# Tuning a minibinder against a CR-type domain

The target is a CR-type domain-containing protein from Bacteroidota, and the sequence used here may be just one domain of it. The binding site consists mostly of cysteine-rich loops, with a few strand residues.

Target sequence: MNVKINCAFCNGTGIDPFGLLSSISKCQVCKGSKLVDIKEPFISCVYCSGSGENKLGARVPCIVCGGKGNNNVHNKIDCNQCKGTGNGSDYLPCTLCGGIGLK

Starting binder: SPIELYLELSEMLNNGERDTEKIIRKLEEIIEAFEKEGPKNEDEKIIYEEMKLLYKRYEKELQ

Predicted structure:
């Protein structure tokens, strides 16, 4: 059920896009492999808009997708609390869907 | 480390975890780690605040 997709956080380079940990930093998400595992079915992460980056401006992965840029989804029903956006109050992830935007 | 725990929470959410108590316990672990070690840079300060706010939102749902 798992497939490999391009790591959104480092955009497939395998290198930490911010260089925060060291001069030879591997991407903290894919650990240098350039790919991440995700379960099907999946959709682009609505919370970070597929970027895999932290929405509050920190140079770390998005809390919702973990830097994958996509989320595993089990249902195709829009979350009625966030209206499919994944956003709760104060630009934090919706607590009902966990930020995924679907129930 | 606090960032490793943060990534563990992300994996839980990405995999569809919705049990509020489990999410709260992970948030508590993250917050405790930040409070013990101190956020080490501006990015960790942002994450620390993000985790505290999110904890408050999830805790409210248990009430």
């Amino acid at each position: 059920m798992n497939v490999k997709i391009n790591c959104a956080f480092c955009n497939g380079t395998g290198i930490d896009p911010f260089g925060l940990l060291s001069s030879i930093s591997k991407c903290q998400v894919c650990k240098g492999s350039k790919l991440v595992d995700i379960k099907e079915p999946f959709i682009s992460c609505v919370y970070c808009s597929g970027s895999g980056e932290n929405k509050l401006g920190a140079r770390v992965p998005c809390i919702v997708c973990g830097g994958k840029g996509n989320n595993n989804v089990h249902n195709k029903i829009d979350c009625n609390q966030c209206k499919g956006t994944g956003n709760g109050s104060d630009y934090l992830p919706c607590t009902l869907c966990g930020g995924i935007g679907l129930k | 480390s606090p960032i490793e725990l943060y990534l563990e929470l992300s994996e839980m959410l990405n995999n569809g975890e919705r049990d509020t108590e489990k999410i709260i316990r992970k948030l508590e672990e993250i917050i405790e780690a930040f409070e013990k070690e101190g956020p080490k840079n501006e990015d960790e300060k942002i994450i620390y605040e993000e985790m505290k706010l999110l904890y408050k939102r999830y805790e409210k749902e248990l009430q």

The 63-residue minibinder meets this site mainly through helices 1 and 3. Each design makes one or more swaps in the current lead, the best binder so far. All structures and effects come from comparing computed models, not from measurements.

## N14S+I47V+E61R

Q: In helix 1, N14 touches target C65 and hydrogen-bonds to N71 and the N70 backbone. In helix 3, I47 rests against target A58 and V60, and E61 hydrogen-bonds to target T95. What does N14S+I47V+E61R do?

A: It is computed to be favorable and becomes the current lead. S14 keeps target C65 and N71 and adds a backbone-to-backbone bond with V64. V47 retains target V60, while R61 bonds to target Q81 and lies against T95 and L96. Binder R18 also reaches the target L102 backbone. This design alone cannot apportion the credit.

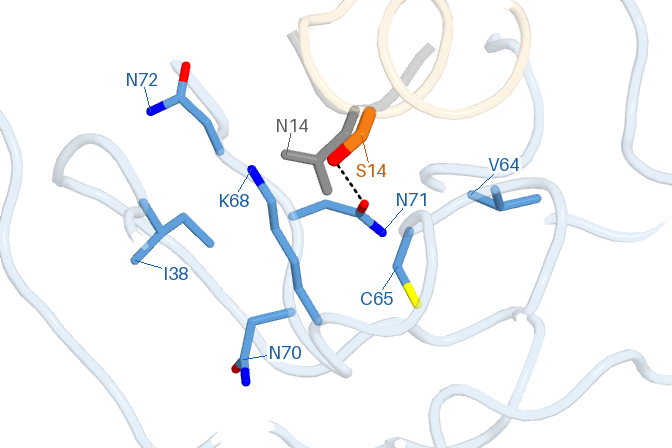
N14S, with the old side chain gray, the new one orange, and target residues including V64, C65 and N71 blue. Each close-up shows one of several predicted models, with close polar atoms joined by dashes; the text goes by what most predictions agree on, which may be fewer bonds.

## R18Q

Q: Loop residue R18 leans on target C97 and hydrogen-bonds to the C97 and L102 backbones. How does R18Q fare?

A: A weaker binder is expected. Q18 makes no lasting contact, and binder S14 loses its bond to target V64. Glutamine probably lacks the reach and charge that suit arginine to these backbone groups.

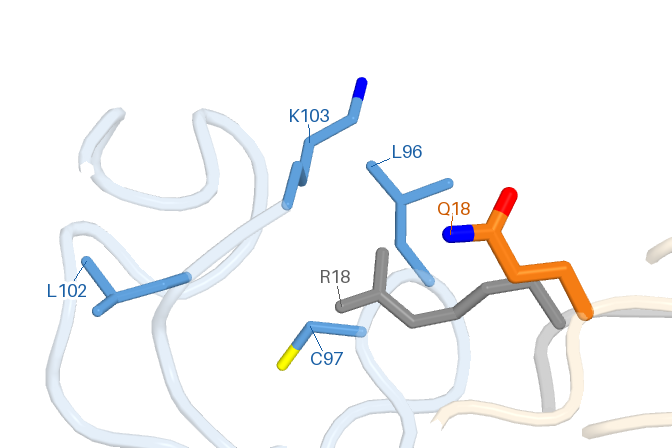
R18Q near target L96, C97, L102 and K103.

## L13F

Q: L13, in helix 1, only grazes target I63, V64, G98 and I100. What comes of L13F?

A: Predicted binding is about the same, so the current lead stays. The ring settles against target I63, V64 and G98, while binder R18 loses its bond to target L102. Closer contact here brings no evident gain.

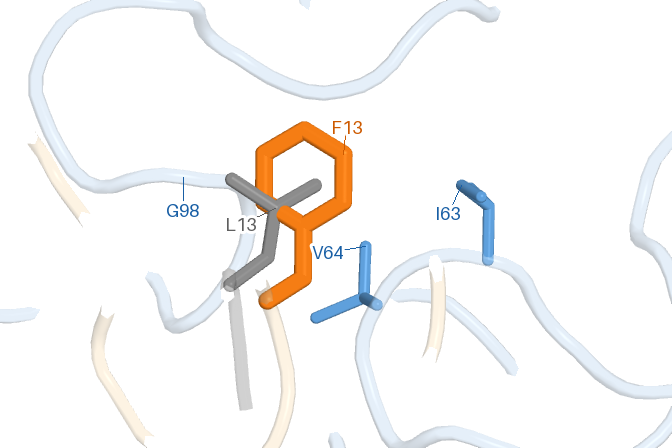
L13F beside target I63, V64 and G98.

## S10A

Q: S10, in helix 1, sits against target I63. What is the effect of S10A?

A: The swap is computed to be neutral and is not kept. A10 still meets target I63. Binder L13 and R18 gain contact with target I63 and G98 respectively, while the bonds to target V64 and L102 disappear. The serine hydroxyl seems dispensable in this setting.

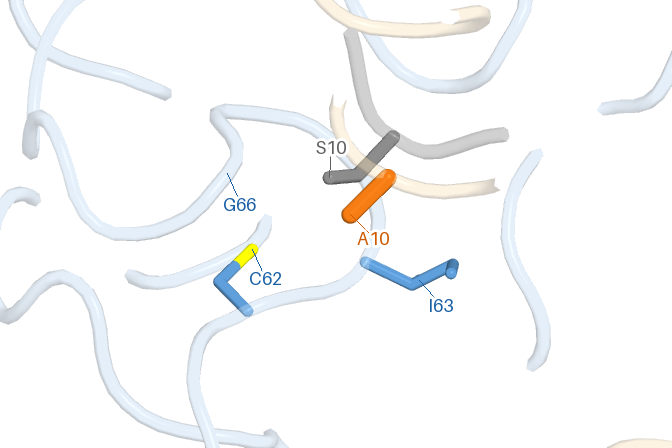
S10A with target C62, I63 and G66.

## R57K

Q: R57, in helix 3, touches and hydrogen-bonds to target S89. What happens with R57K?

A: This is computed to be unfavorable. K57 trades target S89 for a salt bridge to D90, bonds to the L92 and P93 backbones, and contact with L92 and T95. These plausible contacts do not explain the decline, but positive charge alone is apparently not enough.

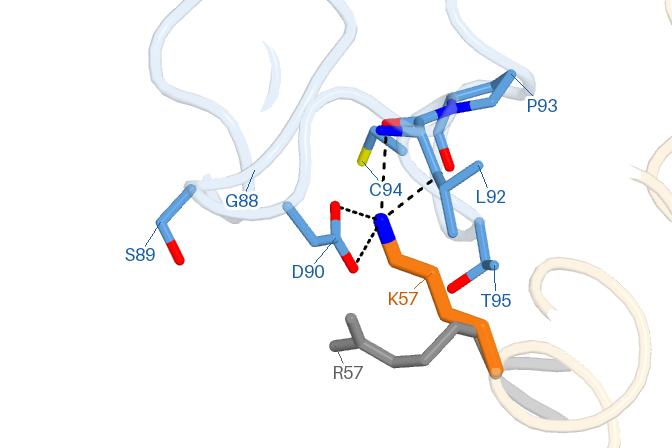
R57K among target S89, D90, L92, P93 and T95.

## Y58E

Q: Y58, in helix 3, rests on target T95. How does Y58E compare?

A: The design is expected to be a much weaker binder. E58 has no stable partner. Binder I3, Y6 and L7 gain contacts, but bonds to the target backbone at I63, V64 and C97 vanish. Replacing the ring with a charge probably removes a support for the wider interface.

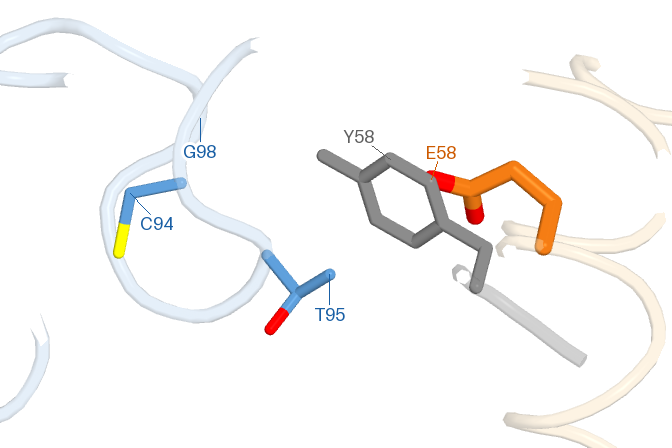
Y58E near target C94, T95 and G98.

## I3M+S10A+L13F

Q: Along helix 1, I3 skims target Q28, S10 touches target I63, and L13 brushes target I63, V64, G98 and I100. What does I3M+S10A+L13F bring?

A: Little change in binding is expected, and the current lead stands. M3 reaches target V60, A10 stays on target I63, and F13 meets target I63, V64 and G98. Bonds from binder Y6 to target I63 and binder R18 to target L102 are lost, perhaps offsetting the added packing.

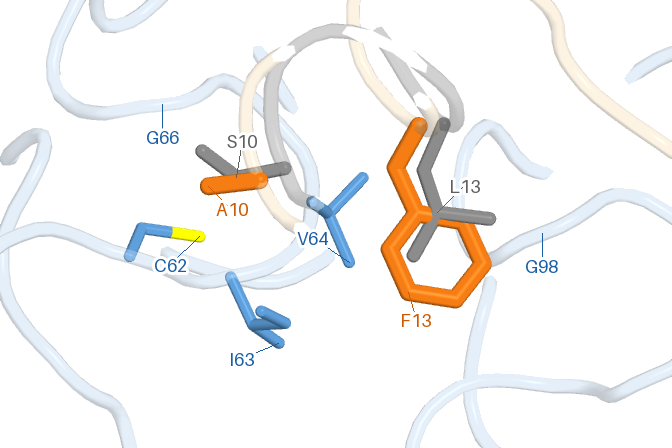
S10A and L13F with target I63, V64, G66 and G98.

## Y6F

Q: Y6, in helix 1, lies against target V60 and I63 and hydrogen-bonds to N54 and the P61 and I63 backbones. What follows from Y6F?

A: The swap is computed to be unfavorable. F6 keeps the nonpolar contacts but none of the hydrogen bonds, and binder L9 leaves target I63. Since only the hydroxyl is removed, its bonds are the likely source of tyrosine's advantage.

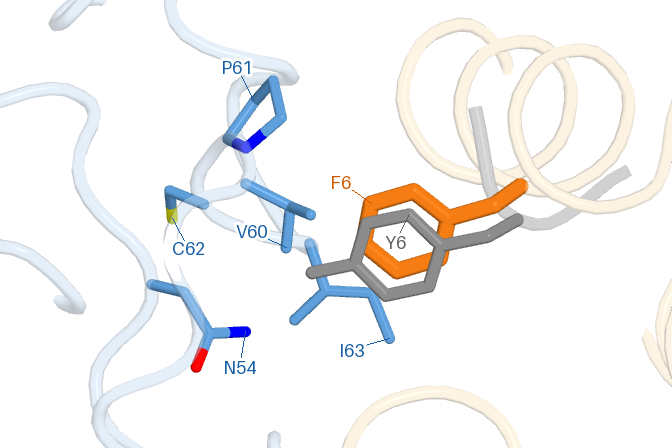
Y6F among target N54, V60, P61 and I63.

## L53K

Q: L53, in helix 3, contacts target L92. How does L53K turn out?

A: It is computed to be about neutral and is not carried forward. K53 still touches target L92, presumably because lysine's hydrocarbon stem can stand in for leucine.

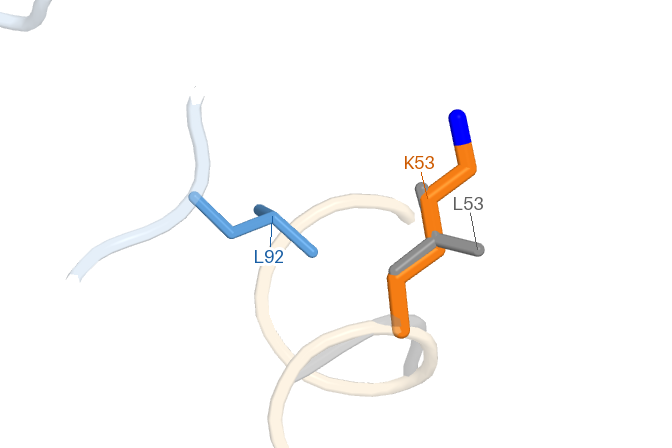
L53K beside target L92.

## R61E

Q: R61, in helix 3, bonds to target Q81 and lies along T95 and L96. What does R61E, a return to the starting residue, do?

A: It is expected to give a weaker binder. E61 touches and bonds to target T95 but misses Q81 and L96, and the binder's bonds to target V64 and L102 also go. This isolates one swap from the first design and suggests that arginine contributes, perhaps through its longer reach.

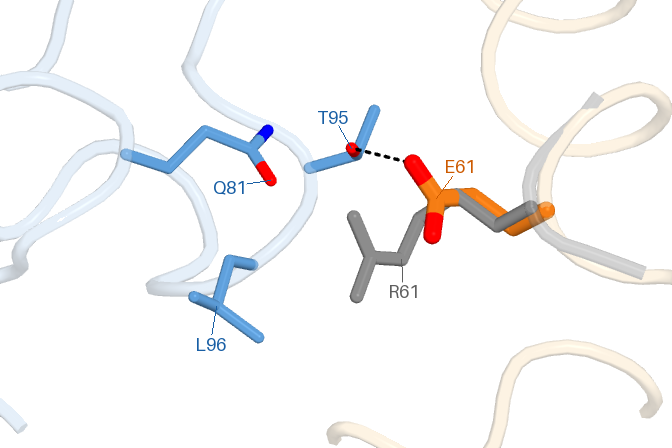
R61E with target Q81, T95 and L96.

## Y58W

Q: Binder Y58 meets target T95 from helix 3. What is the result of Y58W?

A: The change is computed to be unfavorable. W58 still contacts target T95, while binder R18 loses its bond to target L102. Neutral designs lose that bond too, so the contacts leave the result unexplained. The larger ring may simply fit less well.

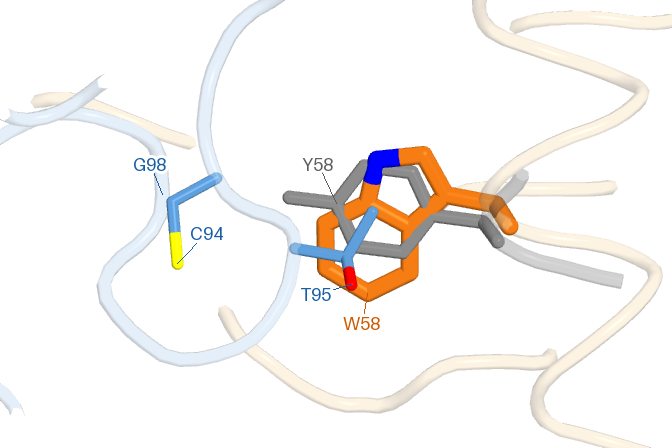
Y58W near target C94, T95 and G98.

## R18H+Y58F+R61E

Q: Loop residue R18 bonds to the target C97 and L102 backbones. In helix 3, Y58 touches target T95, and R61 spans target Q81, T95 and L96. How does R18H+Y58F+R61E fare?

A: A weaker binder is expected. H18 has no persistent contact, F58 and E61 meet only target T95, and binder S14 loses its bond to target V64. Losing either arginine is unfavorable in single swaps, so the effect of Y58F cannot be read here.

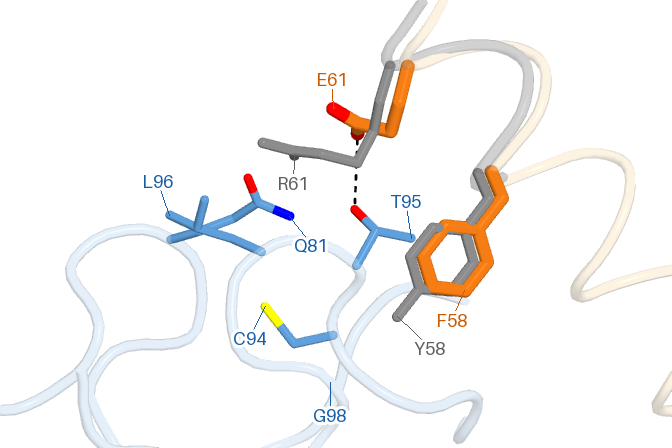
R61E and Y58F with target Q81, T95, L96 and G98.

## G16P+L53M+L54Y

Q: Loop residue G16 lightly brushes target I100, while L53 and L54 in helix 3 touch target L92 and P93 respectively. What happens with G16P+L53M+L54Y?

A: The combination is computed to be strongly unfavorable. P16 meets target H74, M53 keeps target L92, and Y54 covers target L92 and P93. Binder R61 gains a bond to the target T95 backbone, but S14 loses contacts with target V64 and C65, and R18 with target L102. Proline may strain the loop, or tyrosine may crowd the interface; neither is tested alone.

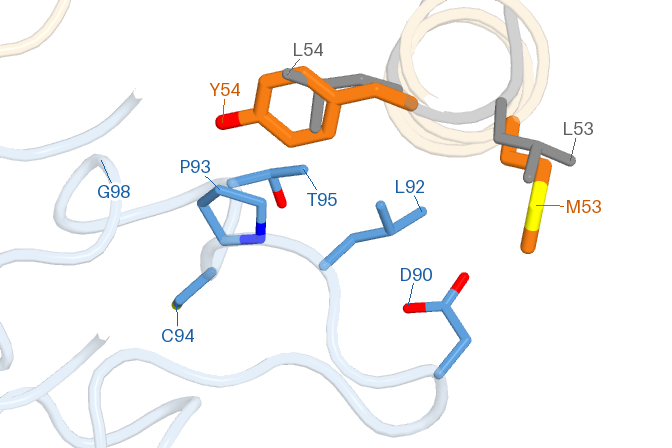
L54Y and L53M near target D90, L92, P93 and T95.

## Y6I+L54F+R57K

Q: In helix 1, Y6 engages target N54, V60, P61 and I63. In helix 3, L54 touches target P93 and R57 bonds to target S89. What does Y6I+L54F+R57K do?

A: The design is expected to be a weaker binder, and it docks differently. I6 only skims target L20, A58 and V60. F54 meets target N54, L56, I63 and L92, while K57 touches target L56 and L92 and bonds to the D90 backbone. Losing Y6 and R57 plausibly contributes, given the single swaps at those positions.

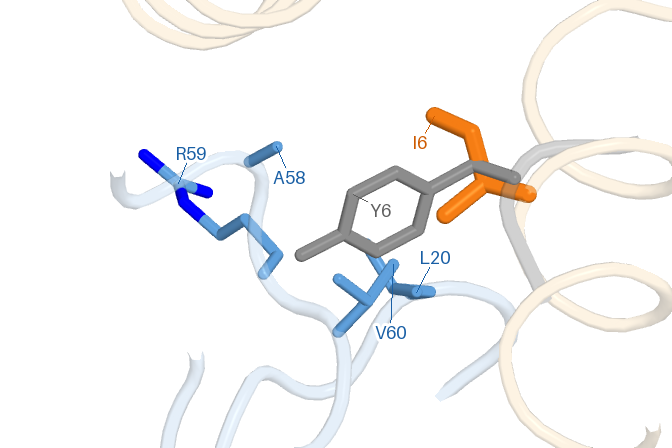
Y6I, with the old binder laid onto the new pose, near target L20, A58, R59 and V60.

## L13G

Q: Binder L13 makes only glancing contact with target I63, V64, G98 and I100. What comes of L13G in helix 1?

A: A much weaker binder is expected. G13 hardly reaches target I63 and G66, and the binder shifts, gaining contacts at target L21 and A58. Binder Y6 loses its bonds to target N54 and I63, and S10 leaves target I63. Glycine probably loosens the helix and removes supporting bulk, so a residue with little direct contact can still matter.

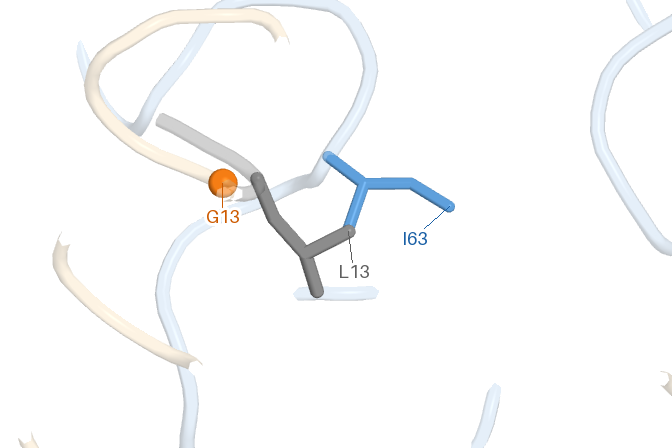
L13G, with the old binder laid onto the new pose, beside target I63.

## L7M

Q: L7, in helix 1, rests on target P61. How does L7M compare?

A: It is computed to be favorable and joins the current lead. M7 keeps target P61 and extends to G66. The longer, unbranched side chain probably follows this loop's surface more closely.

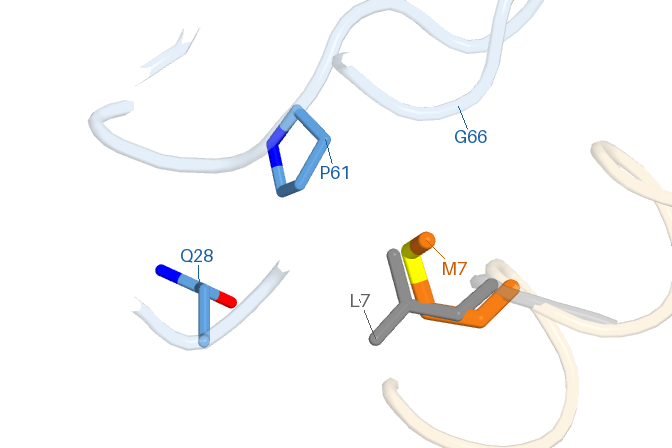
L7M with target Q28, P61 and G66.

## I3M

Q: In the current lead, I3 in helix 1 has no consistent target contact. What does I3M do by itself?

A: The design is expected to be a stronger binder and becomes the current lead. M3 lies against target V60 and binder N15 meets target K39, though S10 no longer nestles against target I63. Methionine likely extends the nonpolar interface. The same swap appears in an earlier neutral design, where the accompanying swaps or the absence of M7 may mask its benefit.

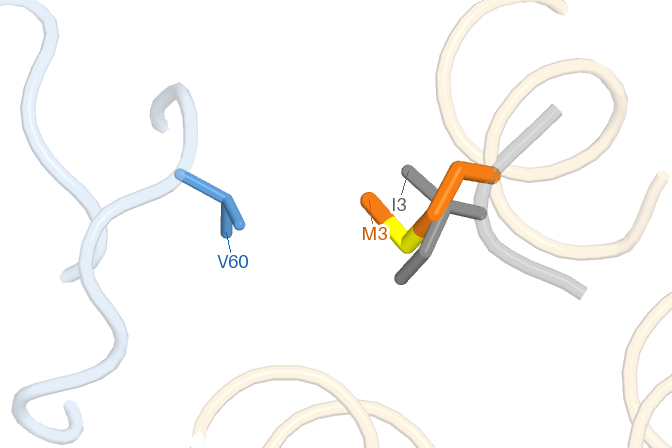
I3M beside target V60.

## S10Y+R18M+Y58L

Q: S10 in helix 1 now bonds to the target I63 backbone, loop residue R18 bonds to target C97 and L102, and Y58 in helix 3 touches target T95. What follows from S10Y+R18M+Y58L?

A: It is computed to be strongly unfavorable and is not kept. The binder cannot be placed reliably, so no new contacts can be assigned. Other swaps at R18 and Y58 are unfavorable alone, and Y10 may be too bulky, but the share of each is unknown.

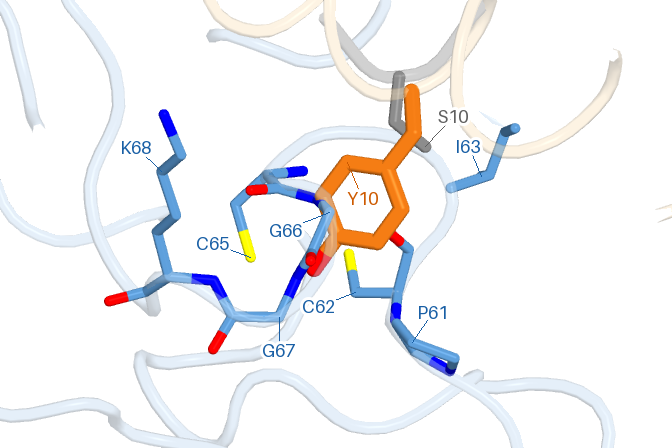
S10Y, with the variant laid onto the earlier design's pose, near target P61, I63, G66 and K68.

## I3M+L7M+N14S+I47V+E61R

The best design overall carries these five swaps. It is expected to be a much stronger binder than the starting design, and its interface is modelled with confidence.

Final binder: SPMELYMELSEMLSNGERDTEKIIRKLEEIIEAFEKEGPKNEDEKIVYEEMKLLYKRYEKRLQ

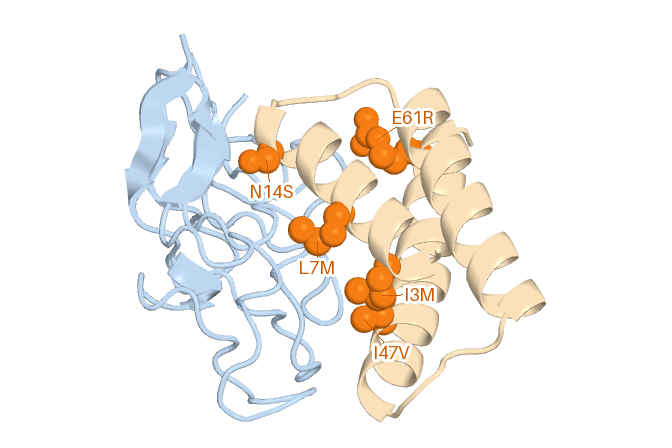
The whole final complex, with the target pale blue, the binder pale orange, and side chains that differ from the start as orange spheres.

## What this target wants from a binder

The predictions favor a binder that combines nonpolar packing with hydrogen bonds to the target's loop backbones. On helix 1, that means tyrosine at position 6, for both its ring and its hydroxyl, and methionines at 3 and 7 to cover target V60, P61 and G66. Position 10 accepts serine or alanine, and position 13 leucine or phenylalanine. In the following loop, arginine at 18 reaches the target backbone around C97.

On helix 3, the predictions favor arginines at 57 and 61 and tyrosine at 58, facing the target stretch from S89 to L96. Position 53 tolerates lysine. Binder S14 and V47 are never tested alone, and the salt bridges from binder E11 and D43 to target K68 and R59 persist but are not probed.

The models argue against glycine at binder position 13, removing the Y6 hydroxyl, replacing any of those arginines, and putting tryptophan or especially glutamate at 58. G16P+L53M+L54Y and S10Y+R18M+Y58L are strongly disfavored as combinations.